The starting design was a 69-residue minibinder set against a helical face of a bacterial four helix bundle protein.

Target sequence: MKQQPYHKILAWQEANKFVIEVYRKTELFPKQEMFGITSQLRRAALSIPANIVEGRAKQSQKDFVRYLNIAEGSSKECAFFLEISHSLGFLDEKTYDFLEDIRTRADFLLRKYKQSITSPE

Starting binder: QRLGRRMSINVSDYSEEIRKEVVEELQSNGLDAYLTEDDQGILAAVRNPTDEDRDTAFEIQDKFKAENQ

Predicted starting complex, target first:
């Protein structure tokens, strides 16, 4: 299968990994959360790599950065939903830490990617 | 800034020598790092990381990935 241009972006790779693991780790959330925290966390997680892809399709650097800022905001949203999920007992401490490691590494890579785009010269 | 109790870098794919080097580099940067193992594999863990500590750890992770590709 032919690779897409965004497959080479490290921030996208880590964000994509985060999405997959969020889906896996939320499979056993209470069924009453299907349209509650499960759906909200999954939506926020999907938004991270989706906004990287959308931003890369823009013609201006300014628009591109705007979408990367949106991706960062969605990552913060995930941080909140993960914290609440842990507090409610839906995630044990090891799973919470595991997901946070991926999320924060994706954030780190996203900040580096944004810096590489906006650096003068 | 709610940090997790711990952060970890997966070091399973490295030799035992390189795993120790990762932990030593983390420690030399002031991080409270140690080797451990769980369901994810062999981990270089850091206790009570700040946001700055996480960034430092990720930079070290990227250095070792580049050196061992």
């Amino acid at each position: 299968m032919k690779q897409q241009p965004y497959h080479k972006i490290l921030a996208w790779q880590e964000a994509n990994k985060f999405v997959i693991e969020v889906y896996r780790k939320t499979e056993l959330f209470p069924k009453q959360e299907m349209f509650g925290i499960t759906s909200q966390l999954r939506r926020a997680a999907l938004s991270i790599p989706a906004n990287i892809v959308e931003g890369r399709a823009k013609q201006s650097q300014k628009d591109f950065v705007r979408y990367l800022n949106i991706a960062e905001g969605s990552s913060k949203e995930c941080a909140f939903f993960l914290e609440i999920s842990h507090s409610l007992g839906f995630l044990d401490e090891k799973t919470y830490d595991f997901l946070e490691d991926i999320r924060t590494r994706a954030d780190f890579l996203l900040r580096k990617y944004k810096q590489s785009i906006t650096s003068p010269e | 800034q709610r940090l997790g109790r711990r952060m970890s870098i997966n070091v399973s794919d490295y030799s035992e020598e390189i795993r120790k080097e990762v932990v030593e580099e983390l420690q030399s940067n002031g991080l409270d790092a140690y080797l451990t193992e769980d369901d994810q594999g062999i981990l270089a863990a850091v206790r009570n990381p700040t946001d700055e500590d996480r960034d430092t750890a990720f930079e070290i992770q990227d250095k070792f990935k580049a050196e061992n590709q």

The binder's second helix made most of the contacts. Its F58 lay against the target's T104, R105 and F108, surrounded by salt bridges from binder R54, D55, E59 and D62 to target D101, R111, K112 and R105, respectively. Near the binder's N-terminus, R5 paired with target E93, and the backbone of S8 hydrogen-bonded to target D101.

All structures and changes in binding described here came from computation, not experiment. Each round modified the baseline, the best design up to that point.

## Round 1: R54H and F58K

Both substitutions lay in the second helix, where R54 touched the target's D101 and T104, and F58 covered T104, R105 and F108. The modelled interface deteriorated. The binder shifted pose, and neither new residue held a contact. Lysine probably suited the patch beside target R105 poorly, and histidine lacked arginine's reach.

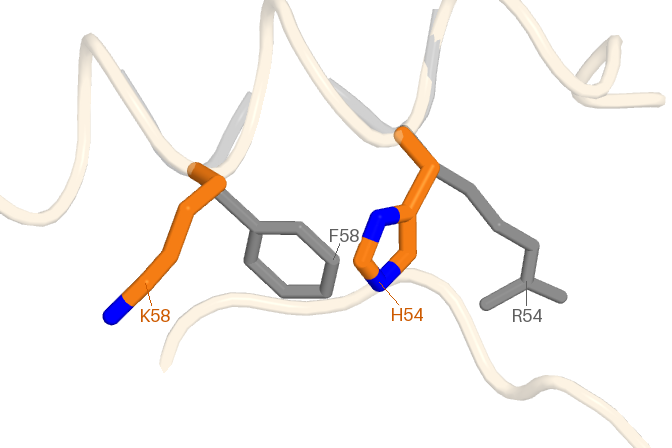
F58K and R54H, with the old binder overlaid on the new pose and no target residue near enough to draw; close-ups show old side chains in gray, new ones in orange and target residues in blue. These views use one predicted model apiece and draw its polar contacts as dashes; only those that persist from model to model count as bonds in the text.

## Round 2: R2L and F58M

Binder R2 had no stable partner, while F58 sat amid the target's T104, R105 and F108. Predicted affinity fell sharply, and the binder could not be placed reliably. Flexible methionine may have been a poor stand-in for a flat ring.

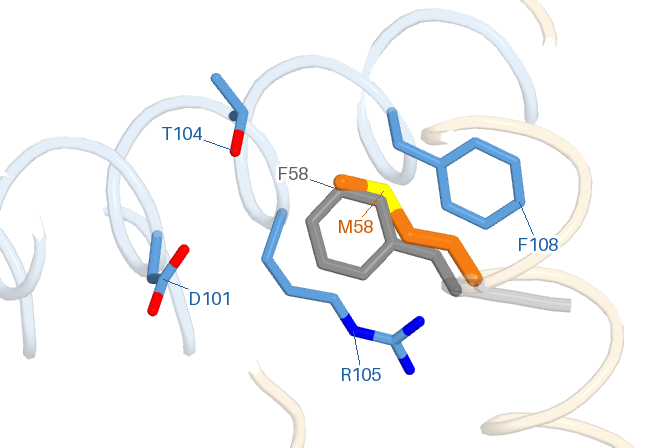
F58M beside target D101, T104, R105 and F108.

## Round 3: R2K and R5Q

In the binder's N-terminal loop, R2 was free and R5 bridged to target E93. Predicted affinity held about level. K2 stayed free, and Q5 only grazed target E93, Y96 and D97, suggesting that the bridge added little in this design.

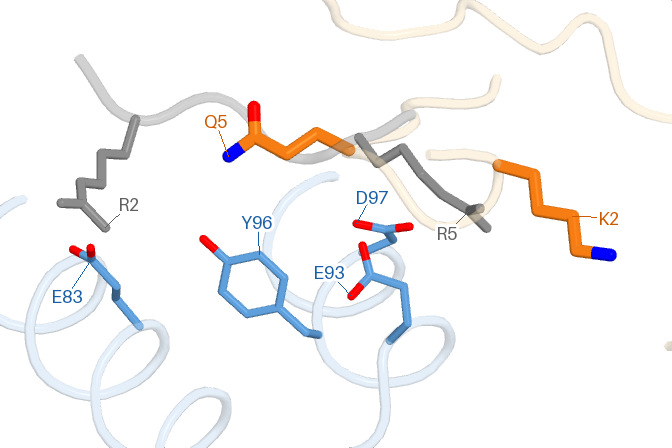
R5Q and R2K with target E83, E93, Y96 and D97.

## Round 4: Q40I and R54M

The binder's loop residue Q40 rested on target F98, and R54 bonded to target D101 and T104. The variant was far inferior by the score, with no dependable pose. Losing the positive charge opposite D101 was a plausible cause, though Q40I could have contributed.

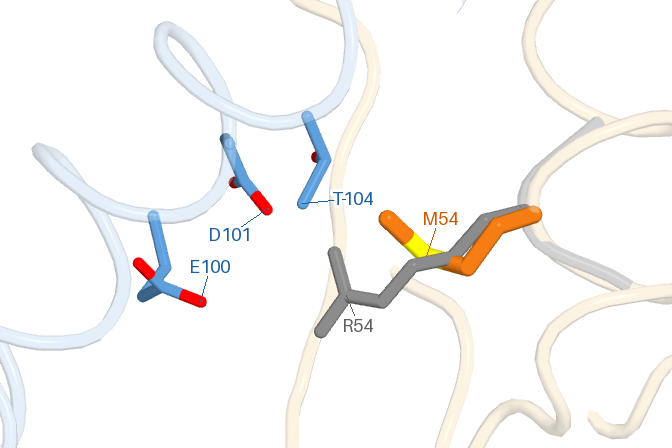
R54M overlaid on the earlier pose, near target E100, D101 and T104.

## Round 5: R54W and D55F

Aromatics replaced binder R54, partner of target D101, and D55, which touched target F108 and paired with R111. The modelled interface deteriorated badly, leaving the binder's placement uncertain. Bulky rings apparently could not make up for the lost charge pairs.

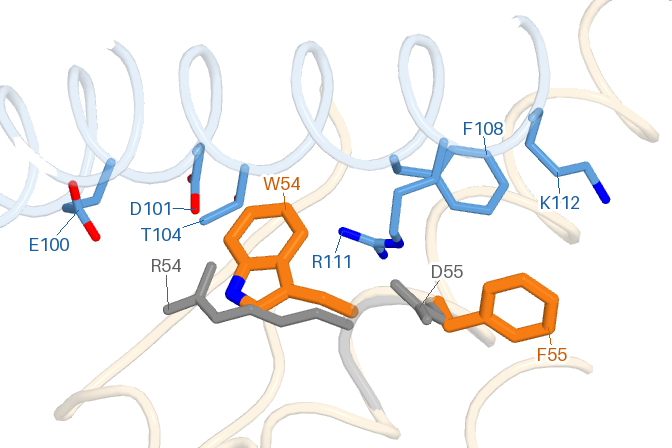
R54W and D55F overlaid on the earlier pose, with target E100, D101, T104, F108, R111 and K112.

## Round 6: R6I and F58W

R6, in the binder's first strand, only brushed target D97 and D101, while F58 lay on T104, R105 and F108. Predicted affinity rose, and this became the baseline.

W58 kept those contacts, extended to target D101 and hydrogen-bonded to T104. The backbone of I6 bonded to target D97, although binder R5 lost its bridge to E93 and Q61 its grip on R105. Tryptophan's broader ring and NH donor plausibly suited this partly polar patch, but either substitution could have driven the gain.

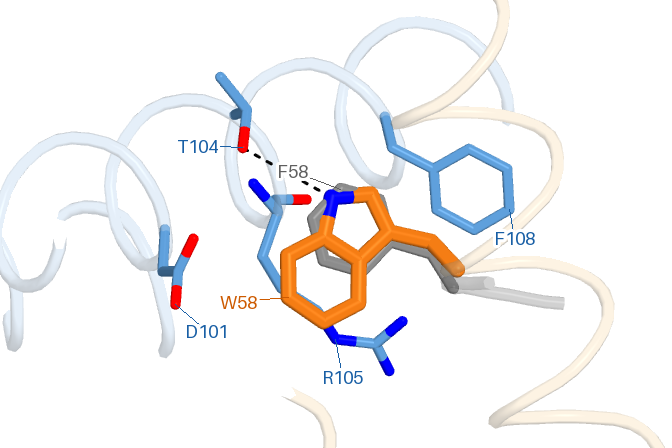
F58W against target D101, T104, R105 and F108.

## Round 7: I6N and W58Y

Binder I6 bonded through its backbone to target D97, and W58 spanned D101, T104, R105 and F108. Predicted affinity dropped steeply. Y58 retained much of the packing and hydrogen-bonded to T104 and the backbone of D101, but N6 lost the D97 bond and binder R54 no longer leaned on T104. With new polar contacts also forming elsewhere, the size of the drop was hard to explain.

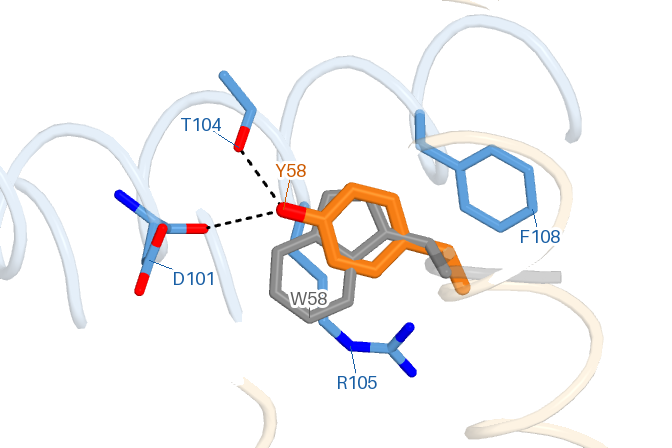
W58Y with target D101, T104, R105 and F108.

## Round 8: Q61F and D62P

In the second helix, Q61 skimmed target R105 and D62 formed a salt bridge with it. This pair proved far inferior by the score. Neither replacement engaged the target. Proline removed the charge and, lacking a backbone NH, probably disturbed the helix too.

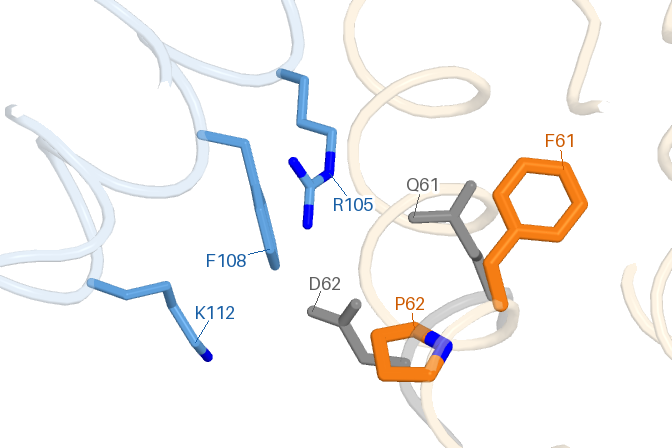
D62P and Q61F with target R105, F108 and K112.

## Round 9: R2N and E21A

By now binder R2 hydrogen-bonded to target H86, while E21, in the first helix, had no target partner. The modelled interface improved, and both substitutions were carried forward. Neither new residue held a contact, but binder R5 regained its bridge to E93. The benefit may have been indirect, through a resettled N-terminal loop.

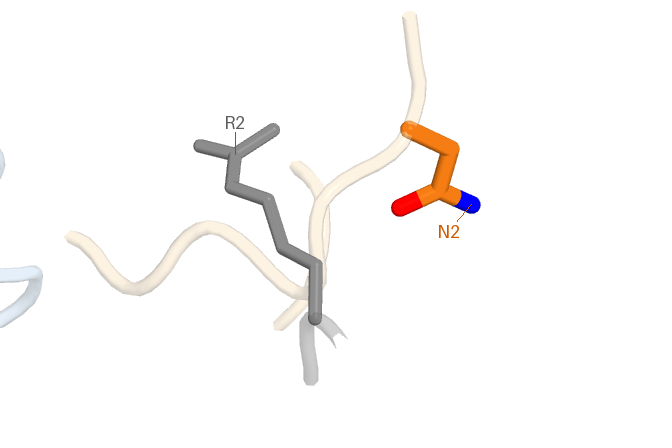
R2N, with the old binder overlaid on the new pose and no target residue within drawing range.

## Round 10: R5N and D38Q

Binder R5 now bridged target E93 and D97 and lay along Y96, while the loop residue D38 grazed target K94. Predicted affinity fell. Q38 still grazed K94, and N5 made only faint contact with E93 and D97, likely being too short and lacking the charge to hold them.

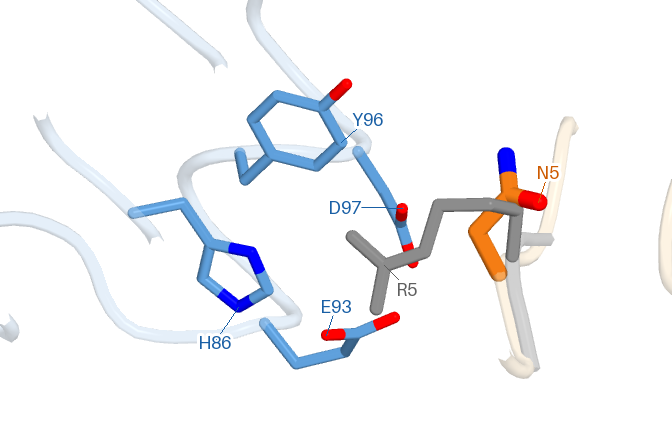
R5N near target H86, E93, Y96 and D97.

## Round 11: R5D and S8G

Binder R5 paired with target E93 and D97, and the backbone of S8 bonded to D101. The result was much inferior by the score, and no trustworthy pose emerged. Aspartate would be expected to repel that acidic patch, and glycine may have loosened the strand.

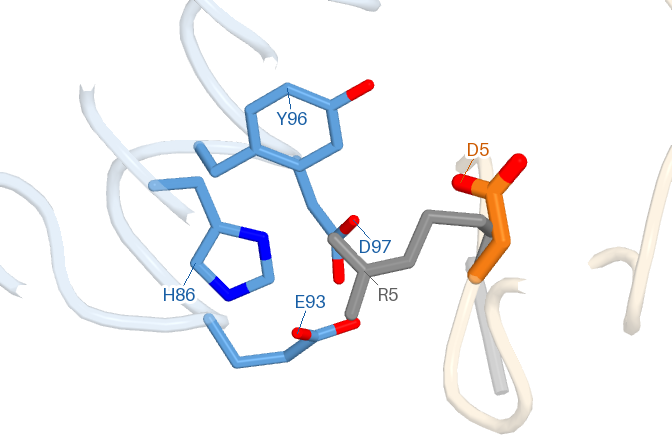
R5D with target H86, E93, Y96 and D97.

## Round 12: R5Q and I6N

Binder R5 held target E93, Y96 and D97, and I6 made its backbone bond to D97. The modelled interface deteriorated markedly. N6 kept that bond, but Q5 barely reached its neighbors. R5Q had been tolerated in round 3, so either the arginine mattered more now or I6N, also present in round 7, was costly.

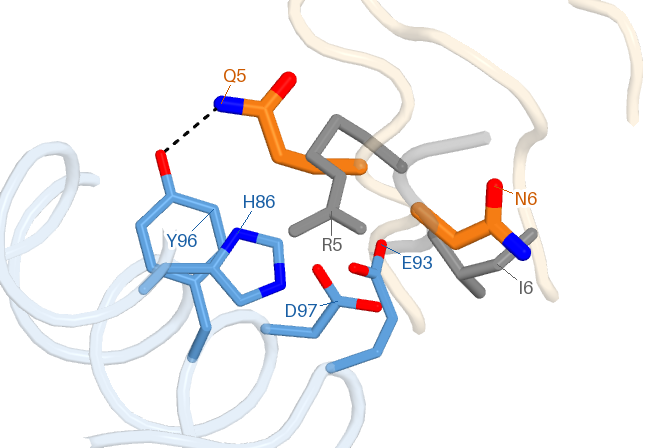
R5Q and I6N with target H86, E93, Y96 and D97.

## Round 13: G4R and S8H

G4, in the binder's loop, had no partner, and S8 bonded through its backbone to target D101. Predicted affinity declined. H8 preserved that bond, but R4 merely brushed E93 and D97 while binder R5 lost its E93 bridge. Replacing glycine may have reshaped the loop.

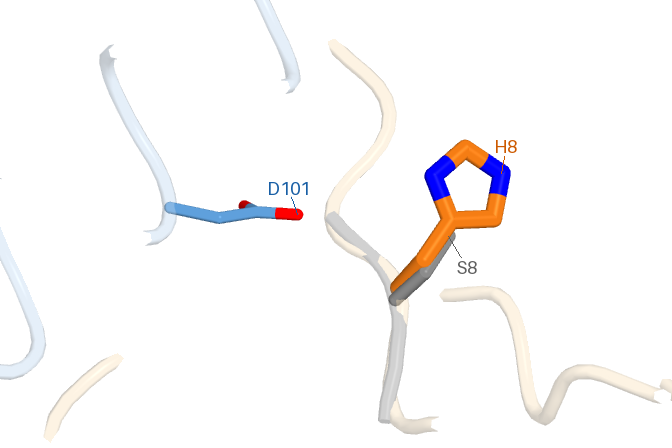
S8H beside target D101.

## Round 14: Y14L and Q40R

Neither of these binder loop residues had a lasting target contact at this stage. The variant was superior by the score and became the baseline. L14 stayed clear of the target, R40 lightly touched F98, and binder E59 regained its bridge to target K112. These small changes did not clearly explain the gain.

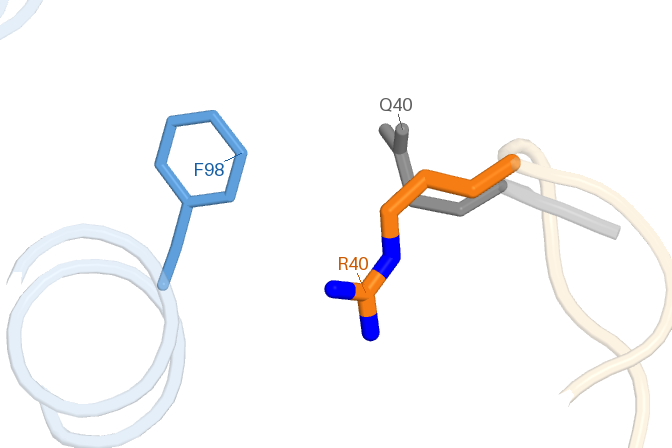
Q40R beside target F98.

## Round 15: R5H and D62E

Binder R5 bridged target E93 and D97, and D62 bridged R105. Predicted affinity fell a long way. E62 kept its bridge and reached target F108, while H5 touched Y96 and hydrogen-bonded to D97 without forming salt bridges. That loss probably hurt, as may binder K65 moving near the like-charged R105.

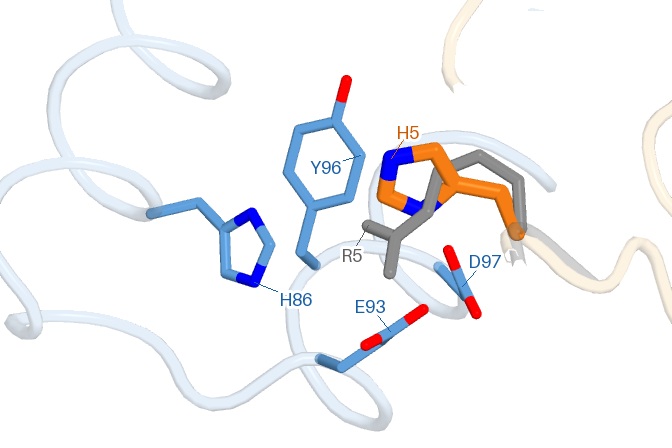
R5H with target H86, E93, Y96 and D97.

## Round 16: W58F and E59D

Binder W58 covered target D101, T104, R105 and F108, and E59 touched F108 and paired with K112. The modelled interface deteriorated. D59 kept its predecessor's contacts, whereas F58 gave up the D101 contact and the T104 hydrogen bond, making the smaller ring the likelier cause.

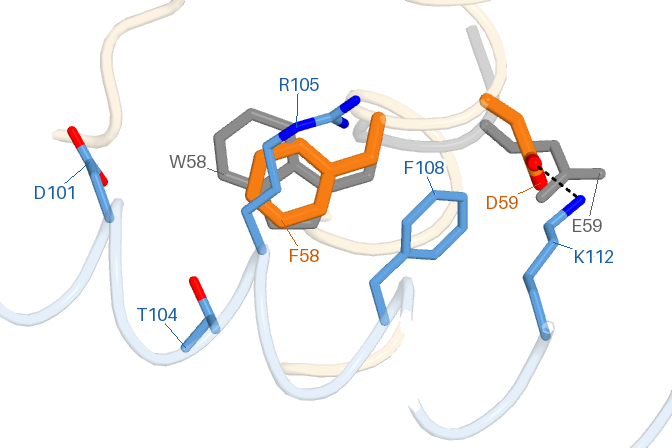
W58F and E59D with target D101, T104, R105, F108 and K112.

## Round 17: R5L and R40M

Binder R5 engaged target E93, Y96 and D97, while R40 skimmed F98. By the score, the variant was greatly inferior. L5 still lay against Y96, and M40 held no contact. Hydrophobic packing alone apparently could not replace the salt bridges.

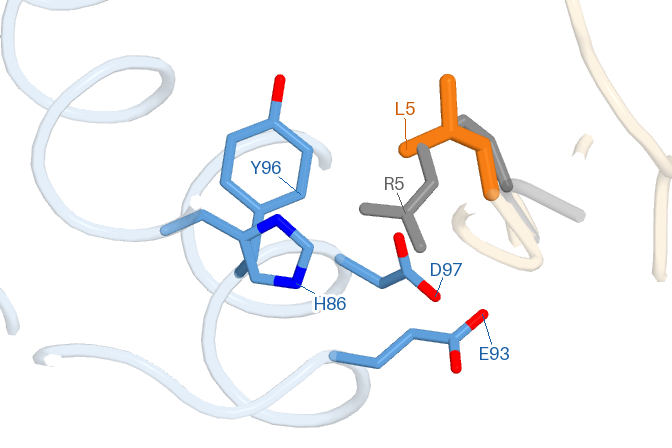
R5L with target H86, E93, Y96 and D97.

## Round 18: R40H and W58H

Histidine replaced both R40, at the edge of target F98, and W58, over the patch from D101 to F108. Predicted affinity plunged, and the binder's position became uncertain. Histidine can donate a hydrogen bond, but its ring was probably too small and polar for position 58.

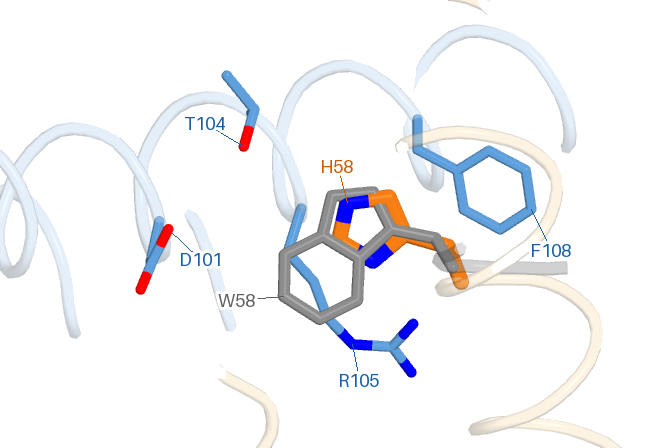
W58H with target D101, T104, R105 and F108.

## Round 19: S8T and Q61A

The backbone of binder S8 bonded to target D101, and Q61 lay just within reach of R105. The modelled interface deteriorated severely. T8 added a hydrogen bond to D101 and A61 made no contact, while W58 lost its packing against D101 and T104. Unseating the tryptophan seemingly outweighed the extra bond.

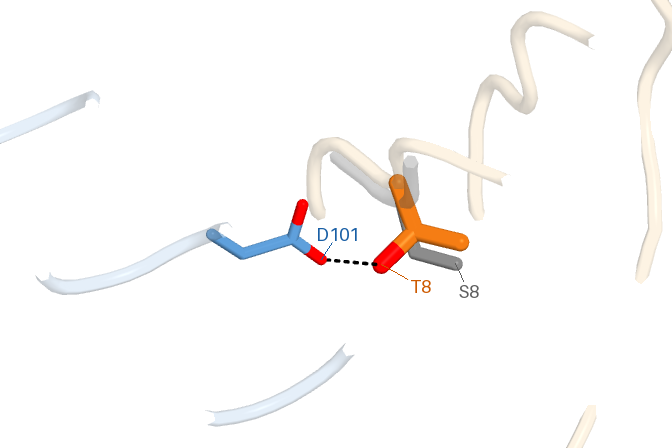
S8T beside target D101.

## The best design

The round 14 design finished on top, carrying R2N, R6I, Y14L, E21A, Q40R and F58W. Its predicted affinity was far above that of the start, and its interface was modelled with confidence.

Final binder: QNLGRIMSINVSDLSEEIRKAVVEELQSNGLDAYLTEDDRGILAAVRNPTDEDRDTAWEIQDKFKAENQ

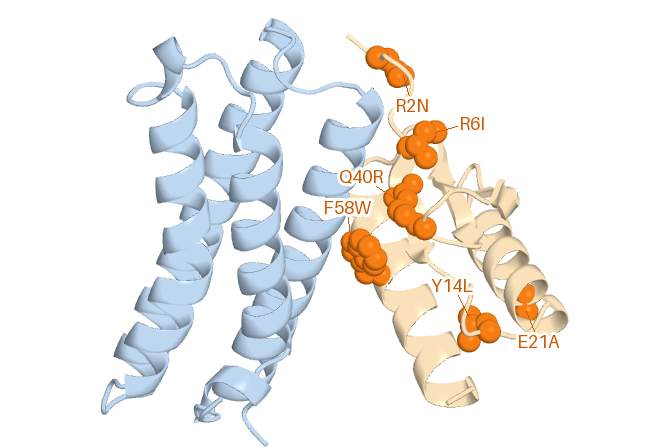
The final complex, with the target pale blue, the binder pale orange and side chains that differ from the start as orange spheres.

## What this target wants

Substitutions always came in pairs, so individual preferences remain inferences. The predictions favor a large aromatic at binder position 58, ideally tryptophan, covering target D101, T104, R105 and F108 and hydrogen-bonding to T104. Around it they favor complementary charges: R54 facing target D101, and acidic side chains at 55, 59 and 62 facing R111, K112 and R105. In a nearby loop, binder D39 pairs with target K94.

Near the N-terminus, they favor arginine at 5, long enough to lie along target Y96 and bridge E93 and D97, with isoleucine at 6 and serine at 8 making backbone bonds to D97 and D101. They disfavor smaller side chains at 58, loss of the arginine at 54, an acid at 5, asparagine at 6, proline in the binding helix, and extra hydrogen bonds gained at the expense of the tryptophan's packing.